The target is a DUF3137 domain-containing protein from unclassified Sphingobacteriales, possibly a single domain of it.

Target sequence: MELLRQLFGPSKKEIWRLLSERIGGEFIDGGWFGKDQVVVCHKEWTIILDTYVVHTNNAHIRYTRMRAPYINKDGFRFTIFRRNFFSDIATFFGMEDIETGTDEEFDYDFVIKGNDDYKLWKFFSNERIRTIIKQLEQVKITVHKATSDAIISPYPKNVDELEFKVRGVIKDIEQLQLLFDLFAEMLDHLCHIGAAYEDDPALKNYYS

Starting nanobody, numbered sequentially along the chain: EVQLVESGGGLVQAGGSLRLSCVASGITIESLSLAWYRQPPGNERDWVATIVGDVADYADSVKGRFTVSRDNAKNTLYLQMNSLEPEDTATYYCWDFDIGIWGQGTLVTVSS

Computed backbone of the complex, before any changes:
């Protein structure tokens, strides 16, 4: 263990446990059959960091994922990602997105799509959100209907989730801390612009 | 194993309509970012439409004529194509941004 740490650095479990201690969250050890999680409560929301694996005929692809279910007030949904996120297909999105108009670096580096242009502009005019996003090495964040592994979703229809999802395992504790700060700020700002309620979306299963 | 399978292509007259389907297996489409692309004969693949959750965007050449939607219960992405033109002739592909998988394609031929 000590030799492997010297050769390859600390393990994901070590880093994620340190992260949870640093930010006042809870580390949940997945053991043999579960997955490790870092869980942080911000007001009435639960922000959950984990990994998952997708199997294709050619590969097993591991993702780092952060999710925060929330009650969506008006159906506002969006996606944001770095412009070069899909480098294998250079022009697959077309170039119609929402720009801040006042942050040229952000507008050049990121693609923003959503179902309400005014709320998109208002949401991403938040300087702290843009500042944190610019510091993240990989970014793909979406809002969609909250999902579960159960046959029947445990959430009401108006519960969506804010989701970050990228390939690989993030072991950079500073990047992970920024990501938790971002989710907290995004949830607060969704409420501020009238797109979310600060009520508990009934996430009992995430605490187990 | 994750797969995307397109269907619904065929021969149609100009001005006609078709609905393409993309059925996913091994993954739930509700949380995916999905797109339709098309490859005209002898040309490169062109972006047609993207959907994230219920949010859709379209290439200028198809705006107002094509509609993308999903049926989460059937795990299926749809492309409704109306007012078809001969320039819409292509093999249509379903693409998943999260994993980077293509379907096999379904051929649409629009005759004048």
């Amino acid at each position: 263990m000590e030799l492997l740490r010297q050769l390859f650095g600390p393990s994901k479990k070590e880093i994620w446990r340190l992260l949870s201690e640093r930010i006042g969250g809870e580390f949940i050890d997945g053991g043999w059959f579960g997955k490790d999680q870092v869980v942080v409560c911000h007001k009435e929301w639960t922000i959950i960091l984990d990994t998952y694996v997708v199997h294709t005929n050619n590969a097993h692809i591991r993702y780092t994922r952060m999710r925060a279910p929330y009650i969506n007030k008006d159906g506002f949904r969006f996606t944001i990602f770095r412009r070069n996120f899909f480098s294998d297909i250079a022009t697959f999105f077309g170039m119609e997105d929402i720009e801040t108009g006042t942050d040229e670096e952000f507008d050049y580096d990121f693609v923003i799509k959503g179902n309400d242009d005014y709320k998109l502009w208002k949401f991403f005019s938040n300087e702290r959100i843009r500042t944190i996003i610019k510091q993240l090495e990989q970014v793909k964040i979406t809002v969609h209907k909250a999902t579960s592994d159960a046959i029947i979703s445990p959430y009401p229809k108006n519960v969506d989730e804010l989701e970050f999802k990228v390939r690989g395992v993030i072991k950079d504790i500073e990047q992970l801390q920024l990501l938790f700060d971002l989710f907290a700020e995004m949830l607060d700002h969704l409420c501020h612009i009238g797109a979310a309620y600060e009520d508990d979306p009934a996430l009992k299963n995430y605490y187990s | 194993e994750v797969q995307l399978v397109e269907s619904g292509g065929g021969l149609v007259q100009a001005g006609g309509s078709l609905r393409l389907s993309c059925v996913a297996s091994g993954i739930t489409i509700e949380s995916l970012s999905l797109a339709w692309y098309r490859q005209p004969p002898g040309n490169e693949r062109d972006w047609v439409a993207t959907i994230v959750g219920d949010v859709a965007d379209y290439a200028d050449s198809v705006k107002g004529r094509f509609t993308v939607s999903r049926d989460n219960a059937k795990n299926t992405l749809y492309l409704q194509m109306n007012s078809l033109e001969p320039e819409d002739t292509a093999t249509y592909y379903c693409w998943d941004f999260d994993i980077g998988i293509w379907g096999q394609g379904t051929l649409v031929t629009v005759s004048s």

All structures and binding outcomes described here were predicted by computer, and none was measured.

The first step changed the binder's S to I at position 31 in CDR1 and T to I at position 50 in CDR2. Predicted binding was essentially unchanged. I31 rested against the target's H144, as serine had. I50 reached the target's M95, where threonine had only grazed the target's F92. The added hydrophobic bulk brought no clear benefit, and the starting design remained the baseline.

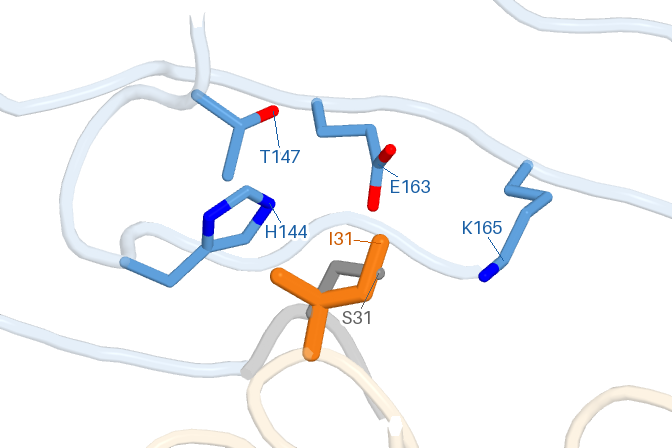
S to I at position 31 near H144, T147 and K165, with the old side chain gray, the new one orange and target residues blue. Here and below, any dashes link polar atoms that lie close in one sampled model; the discussion ignores those that don't recur across predictions.

The next step made V to I at position 55 in CDR2 and F to P at position 97 in CDR3. Predicted affinity rose. V55 had touched only the target's G114, whereas I55 also lay against its R77, F78, K113 and N115. P97 kept contact with the target's F86 but gave up F92. The slightly longer branched side chain at 55 plausibly filled its site better, although the two effects could not be separated. Both substitutions entered the baseline.

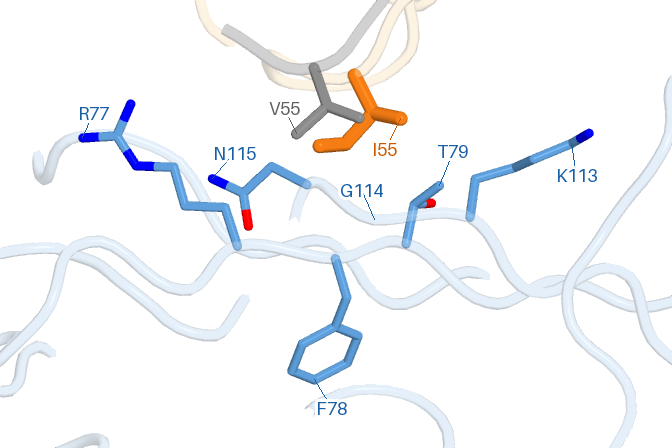
V to I at position 55, with the target's R77, F78, K113, G114 and N115.

In CDR3, P to V at position 97 and D to S at position 98 were predicted to weaken binding. V97 added the target's I89 to its contact with F86. S98, short and neutral, only brushed the target's F86 and K140, where aspartate had leaned on the ring and formed a salt bridge with the lysine. Losing that charge pair may have outweighed the new hydrophobic contact. The baseline was kept.

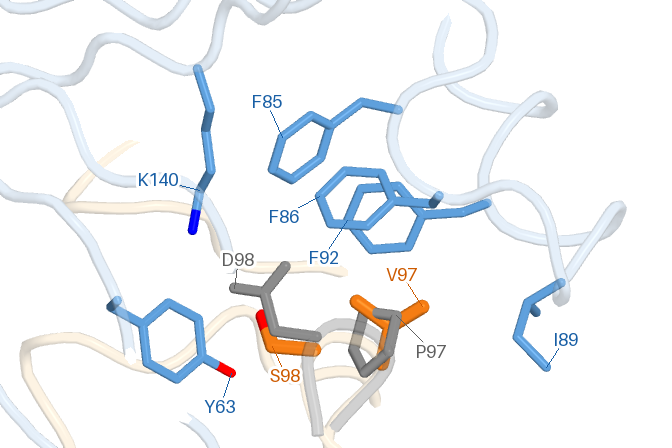
P to V at position 97 and D to S at position 98, near the target's F86, I89 and K140.

With I to F at position 55 and D to R at position 98, predicted affinity fell sharply. The binder could no longer be placed reliably on the target, so there were no new contacts to interpret. A rigid ring may have been too large for the site around the target's G114, and arginine put a positive charge where aspartate had paired with the target's K140. Either could have been responsible, and both were discarded.

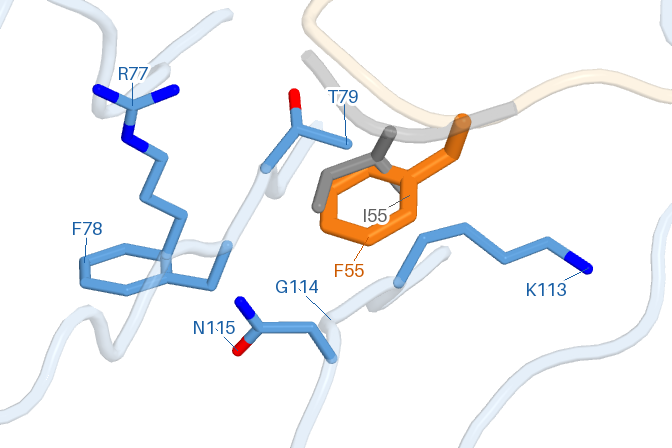
I to F at position 55, with the target's R77, F78, K113 and G114.

The fifth step changed two CDR1 residues, E to W at position 30 and S to D at position 33. Predicted binding was improved. Glutamate had lain against the target's K145 and T147, while tryptophan both contacted T147 and hydrogen bonded to it. At 33, a hydrogen bond to the target's K140 became a salt bridge, and the binder's D98 let go of that lysine.

The binder's D54 also gained contact with the target's H144 and a hydrogen bond to the backbone of K145. The benefit may thus have been spread over several loops. This design became the baseline.

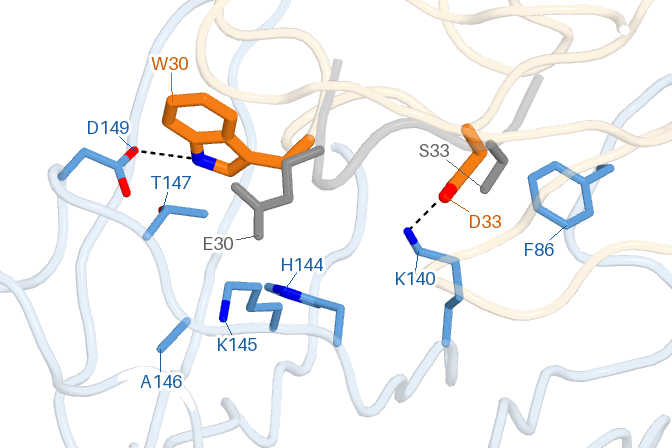
E to W at position 30 and S to D at position 33, with the target's F86, K140, K145 and T147.

Predicted affinity was lower after I to P at position 27, S to T at position 31 and I to K at position 101. P27 largely withdrew from the target's V54, and K101 lost isoleucine's contact with the target's T56. T31 preserved a backbone hydrogen bond to the target's K165. The binder's I99 also left V54, and W30 lost its hydrogen bond, suggesting that hydrophobic side chains at 27 and 101 had helped seat the loops. None of these was retained.

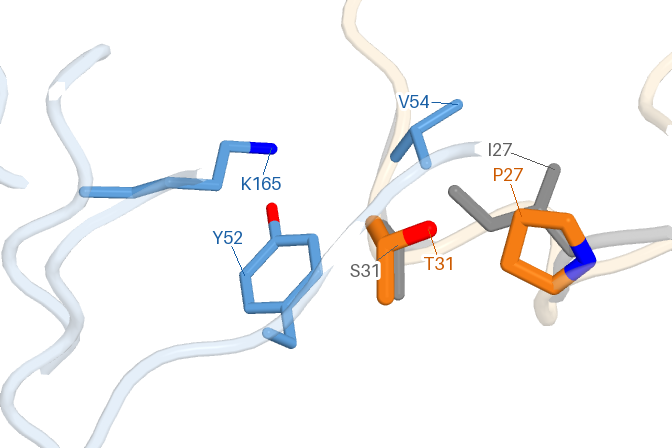
I to P at position 27 and S to T at position 31, with the target's Y52, V54 and K165.

L to M at position 32 in CDR1, together with D to N at position 54 in CDR2, was computed to be strongly unfavorable. Position 32 hardly met the target's K165 in either form. N54 still touched the target's R77, but lost the salt bridge to it, the H144 contact and the hydrogen bond to the K145 backbone. Asparagine has nearly the shape of aspartate without its charge, so electrostatics was a likely contributor. The baseline stood.

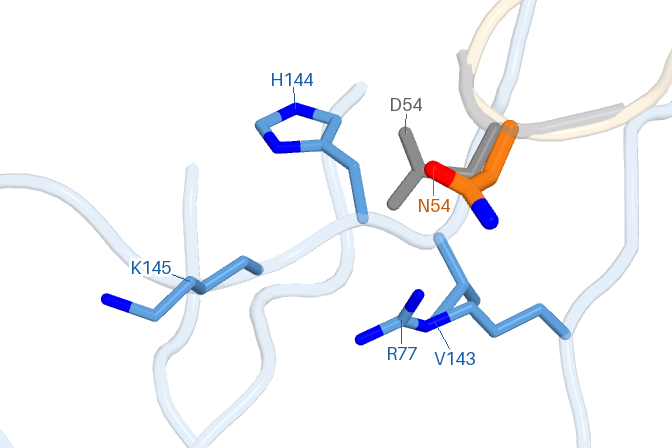
D to N at position 54, beside the target's R77, H144 and K145.

Next came D to Q at position 33, T to M at position 50 and I to M at position 99 in CDR3. Predicted binding was greatly reduced. Q33 offered the target's K140 a hydrogen bond in place of a salt bridge. M50 gained the target's F86 and M95, while M99 kept the target's V54 but lost I61. The binder's D54 also came away from H144 and K145. The new methionine contacts apparently could not repay these losses, and the set was dropped.

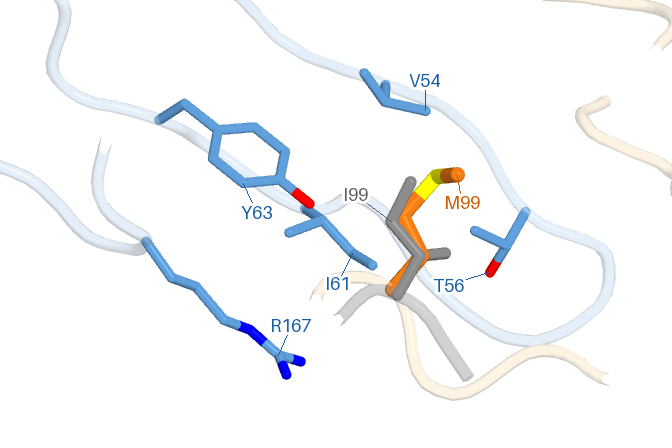
I to M at position 99, near the target's V54, I61 and Y63.

Changing D to Y at position 57 in CDR2 and W to F at position 95 in CDR3 lowered predicted affinity. Y57 lay against the target's M95 and K113 but could not reproduce aspartate's salt bridge to that lysine. Position 95 stayed at the fringe of the interface. The binder's I55 slipped off the target's F78 and T79, so the charge pair may have helped position CDR2. The baseline did not change.

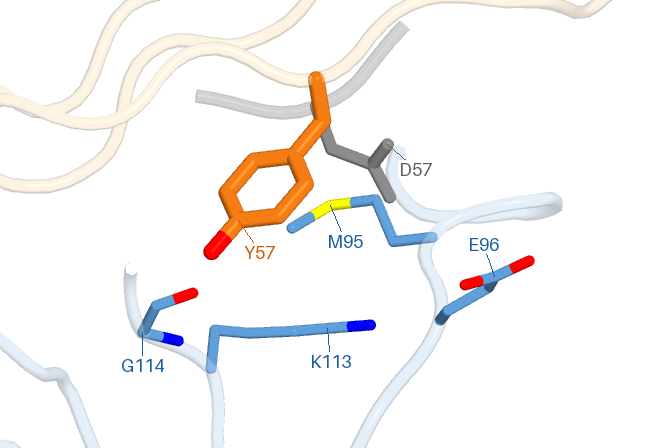
D to Y at position 57, with the target's M95, E96 and K113.

The tenth step made three CDR2 substitutions: D to E at position 54, I to L at position 55 and D to E at position 57. Together they were predicted to weaken binding. E54 kept the salt bridge to the target's R77 but lost the hydrogen bond to the K145 backbone. L55 exchanged the target's R77 for N115, and E57 touched M95 instead of pairing with K113. Since the charges were preserved, side-chain length and shape probably mattered. All three were set aside.

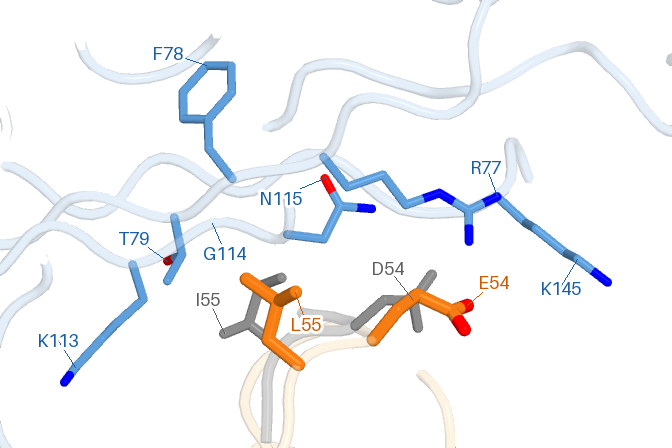
D to E at position 54 and I to L at position 55, with the target's R77, K113, N115 and K145.

W to R at position 30 and L to D at position 32 gave a much lower predicted affinity. R30 stayed against the target's T147 without the hydrogen bond, while D32 formed a new salt bridge with the target's K165. Contacts with the target's T56, T79 and Y63 disappeared elsewhere. Leucine at 32 had made little target contact and may instead have supported CDR1 from within, a role poorly suited to a charged residue. Neither substitution was kept.

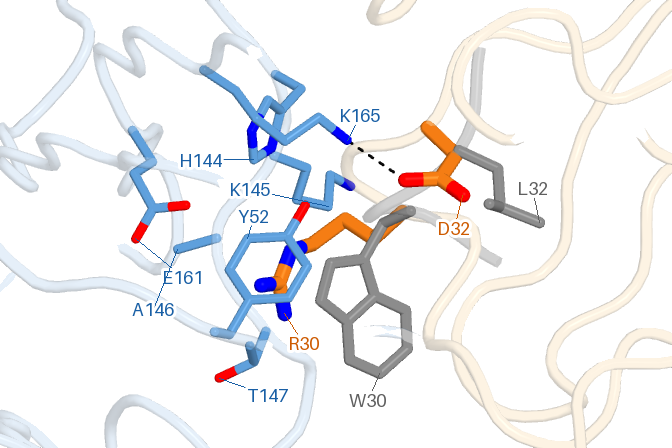
W to R at position 30 and L to D at position 32, near the target's T147 and K165.

Predicted affinity fell steeply with D to L at position 33, D to G at position 54 and P to I at position 97. L33 touched the target's F86 and K140 but had no charge to offer, and G54 made no lasting contact. I97 reached the target's T91 and F92, and the binder's D98 paired with K140 again. These gains apparently did not compensate for removing two well-placed carboxylates, and the baseline was retained.

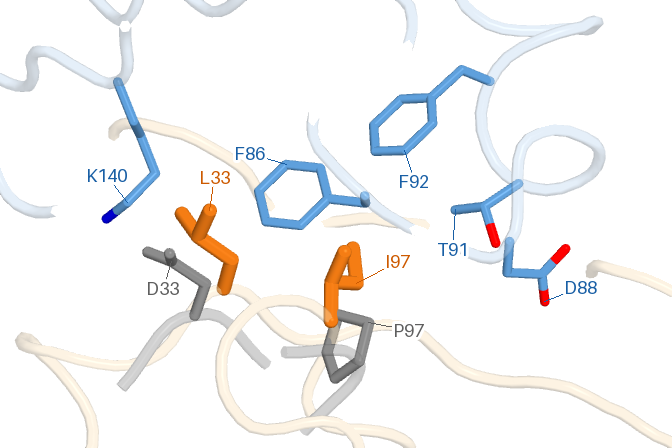
D to L at position 33 and P to I at position 97, with the target's F86, T91, F92 and K140.

The following step, L to V at position 32 and D to T at position 33, was computed to be unfavorable. V32 remained marginal to the interface. T33 shifted from the target's F86 to F92 and held K140 by a hydrogen bond instead of a salt bridge. As with glutamine and leucine, a neutral residue at 33 accompanied a loss, suggesting that the lysine was best met by a negative charge. The pair was not adopted.

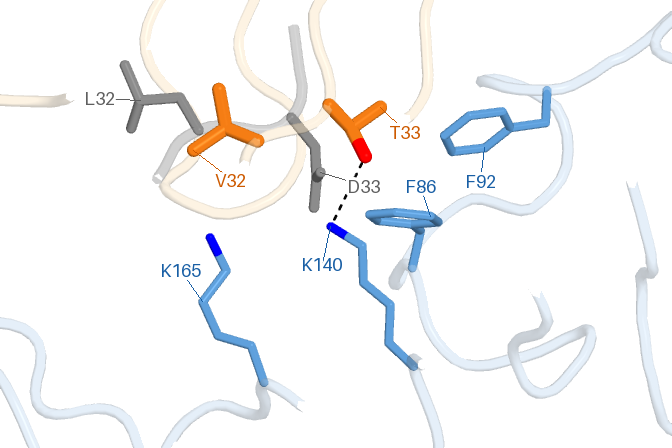
L to V at position 32 and D to T at position 33, with the target's F86, F92, K140 and K165.

I to Y at position 27 and D to N at position 54 were predicted to weaken binding severely. Y27 lost contact with the target's V54, and N54 again merely touched the target's R77. The binder's D98 gained salt bridges to the target's K140 and K165, yet these did not rescue the design. A second large loss with N54, alongside a different substitution, strengthened the case for aspartate there. The baseline stayed as it was.

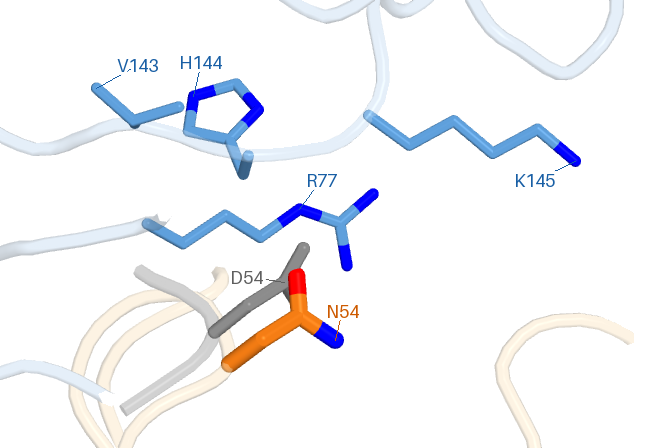
D to N at position 54, with the target's R77, V143, H144 and K145.

The fifteenth step combined V to I at position 52 in CDR2 with W to M at position 95 and I to L at position 99 in CDR3. Predicted affinity was higher. V52 had touched only the target's F86, whereas I52 also met T79, F81 and F93, a largely aromatic patch suited to a hydrocarbon side chain. L99 kept the target's V54 and traded I61 for Y63. M95 in the binder made no persistent contact, and W30 gained the target's S148.

Fuller packing at 52 was a plausible cause, though it was not tested alone. All three substitutions joined the baseline.

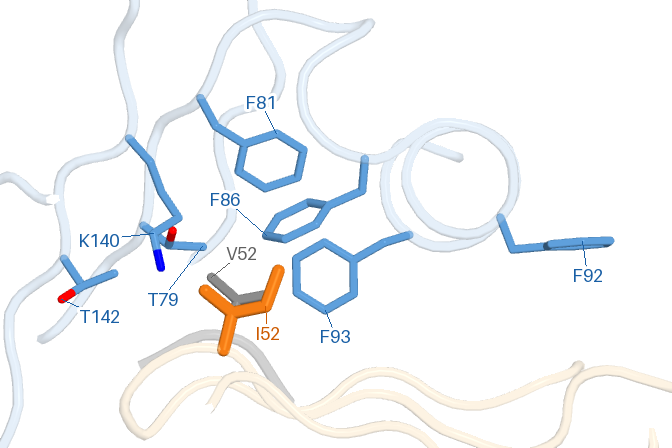
V to I at position 52, among the target's T79, F81, F86 and F93.

After D to E at position 54 and D to F at position 98, predicted binding was sharply reduced. E54 lost both the salt bridge to the target's R77 and the hydrogen bond to the K145 backbone. In this baseline, D98 had hydrogen bonded to the target's Y63 and formed a salt bridge with R167. F98 gave up both while spreading over F85, K165 and V166. Broader contact seemed a poor replacement for specific polar pairing, and the substitutions were discarded.

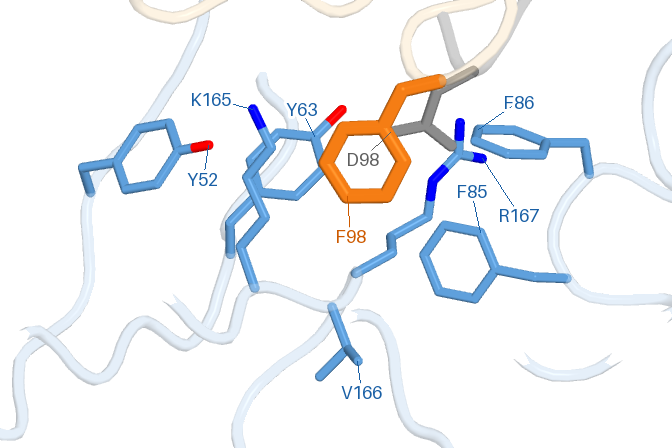
D to F at position 98, with the target's Y63, F85, F86, K165 and R167.

W to S at position 30, S to D at position 31 and P to F at position 97 lowered predicted affinity. S30 lost tryptophan's contacts with the target's T147 and S148, including a hydrogen bond to the S148 backbone. D31 kept its backbone hydrogen bond to the target's K165 but sat near the like-charged E163. F97 retained the target's F86 and lost I89. Each change offered a possible reason for the decline, and none was carried forward.

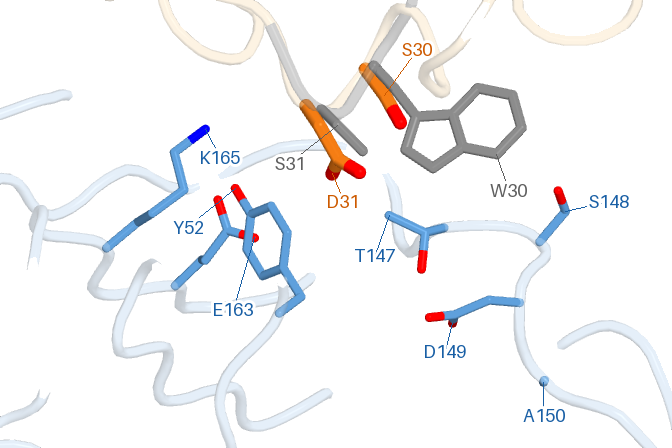
W to S at position 30 and S to D at position 31, near the target's T147, S148, E163 and K165.

D to E at position 54 and D to E at position 57 were computed to be unfavorable. E57 kept the salt bridge to the target's K113 but left F93. E54 touched the target's R77 and H144 without the salt bridge or the K145 hydrogen bond. That hydrogen bond was missing in every design with E54, suggesting that the extra methylene misplaced the carboxylate. The baseline was kept.

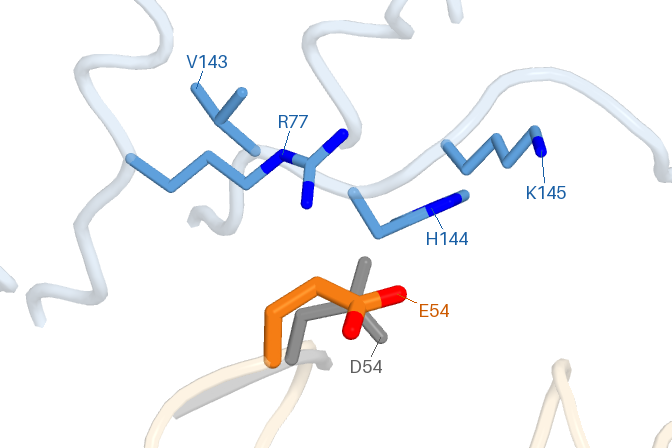
D to E at position 54, beside the target's R77, H144 and K145.

The best design overall was the baseline from the fifteenth step, carrying W30, D33, I52, I55, M95, P97 and L99 as its substitutions. Its predicted affinity was much higher than that of the starting nanobody, and its interface was modelled with confidence.

Final sequence: EVQLVESGGGLVQAGGSLRLSCVASGITIWSLDLAWYRQPPGNERDWVATIIGDIADYADSVKGRFTVSRDNAKNTLYLQMNSLEPEDTATYYCMDPDLGIWGQGTLVTVSS

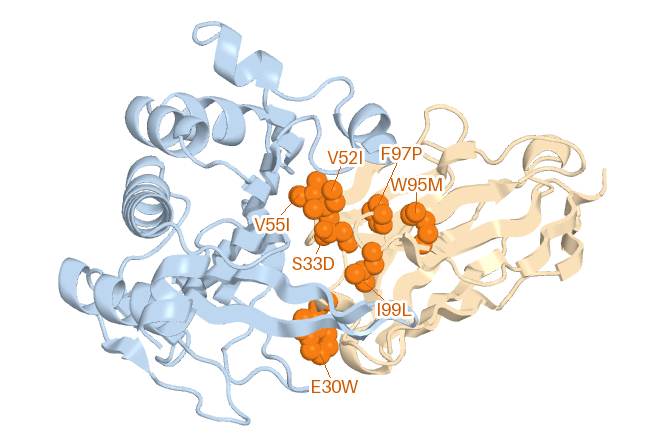
The whole final complex, with the target pale blue, the binder pale orange and side chains that differ from the start as orange spheres.

For this target, the predictions favored short acidic side chains facing its basic residues. The binder's D33 paired with K140, D57 with K113 and D98 with R167. The best-supported choice was the binder's D54, which met both R77 and the K145 backbone, and every design that replaced it fared worse.

Around these charges, the predictions favored medium-sized aliphatic residues in the binder: I52 against the target's F81, F86 and F93, I55 between its R77 and G114, I27 and L99 on its V54, and I101 on its T56. The binder's P97 suited the target's F86 and I89, and W30 supplied both a broad surface and a hydrogen bond at the loop bearing T147 and S148.

The predictions argued against neutralizing those aspartates, lengthening those at 54 and 57, placing a ring at 55, or adding negative charge near the target's E163. These preferences were inferred from substitutions made in groups, but a recurring pattern was that extra contacts did not make up for losing a well-placed charge pair.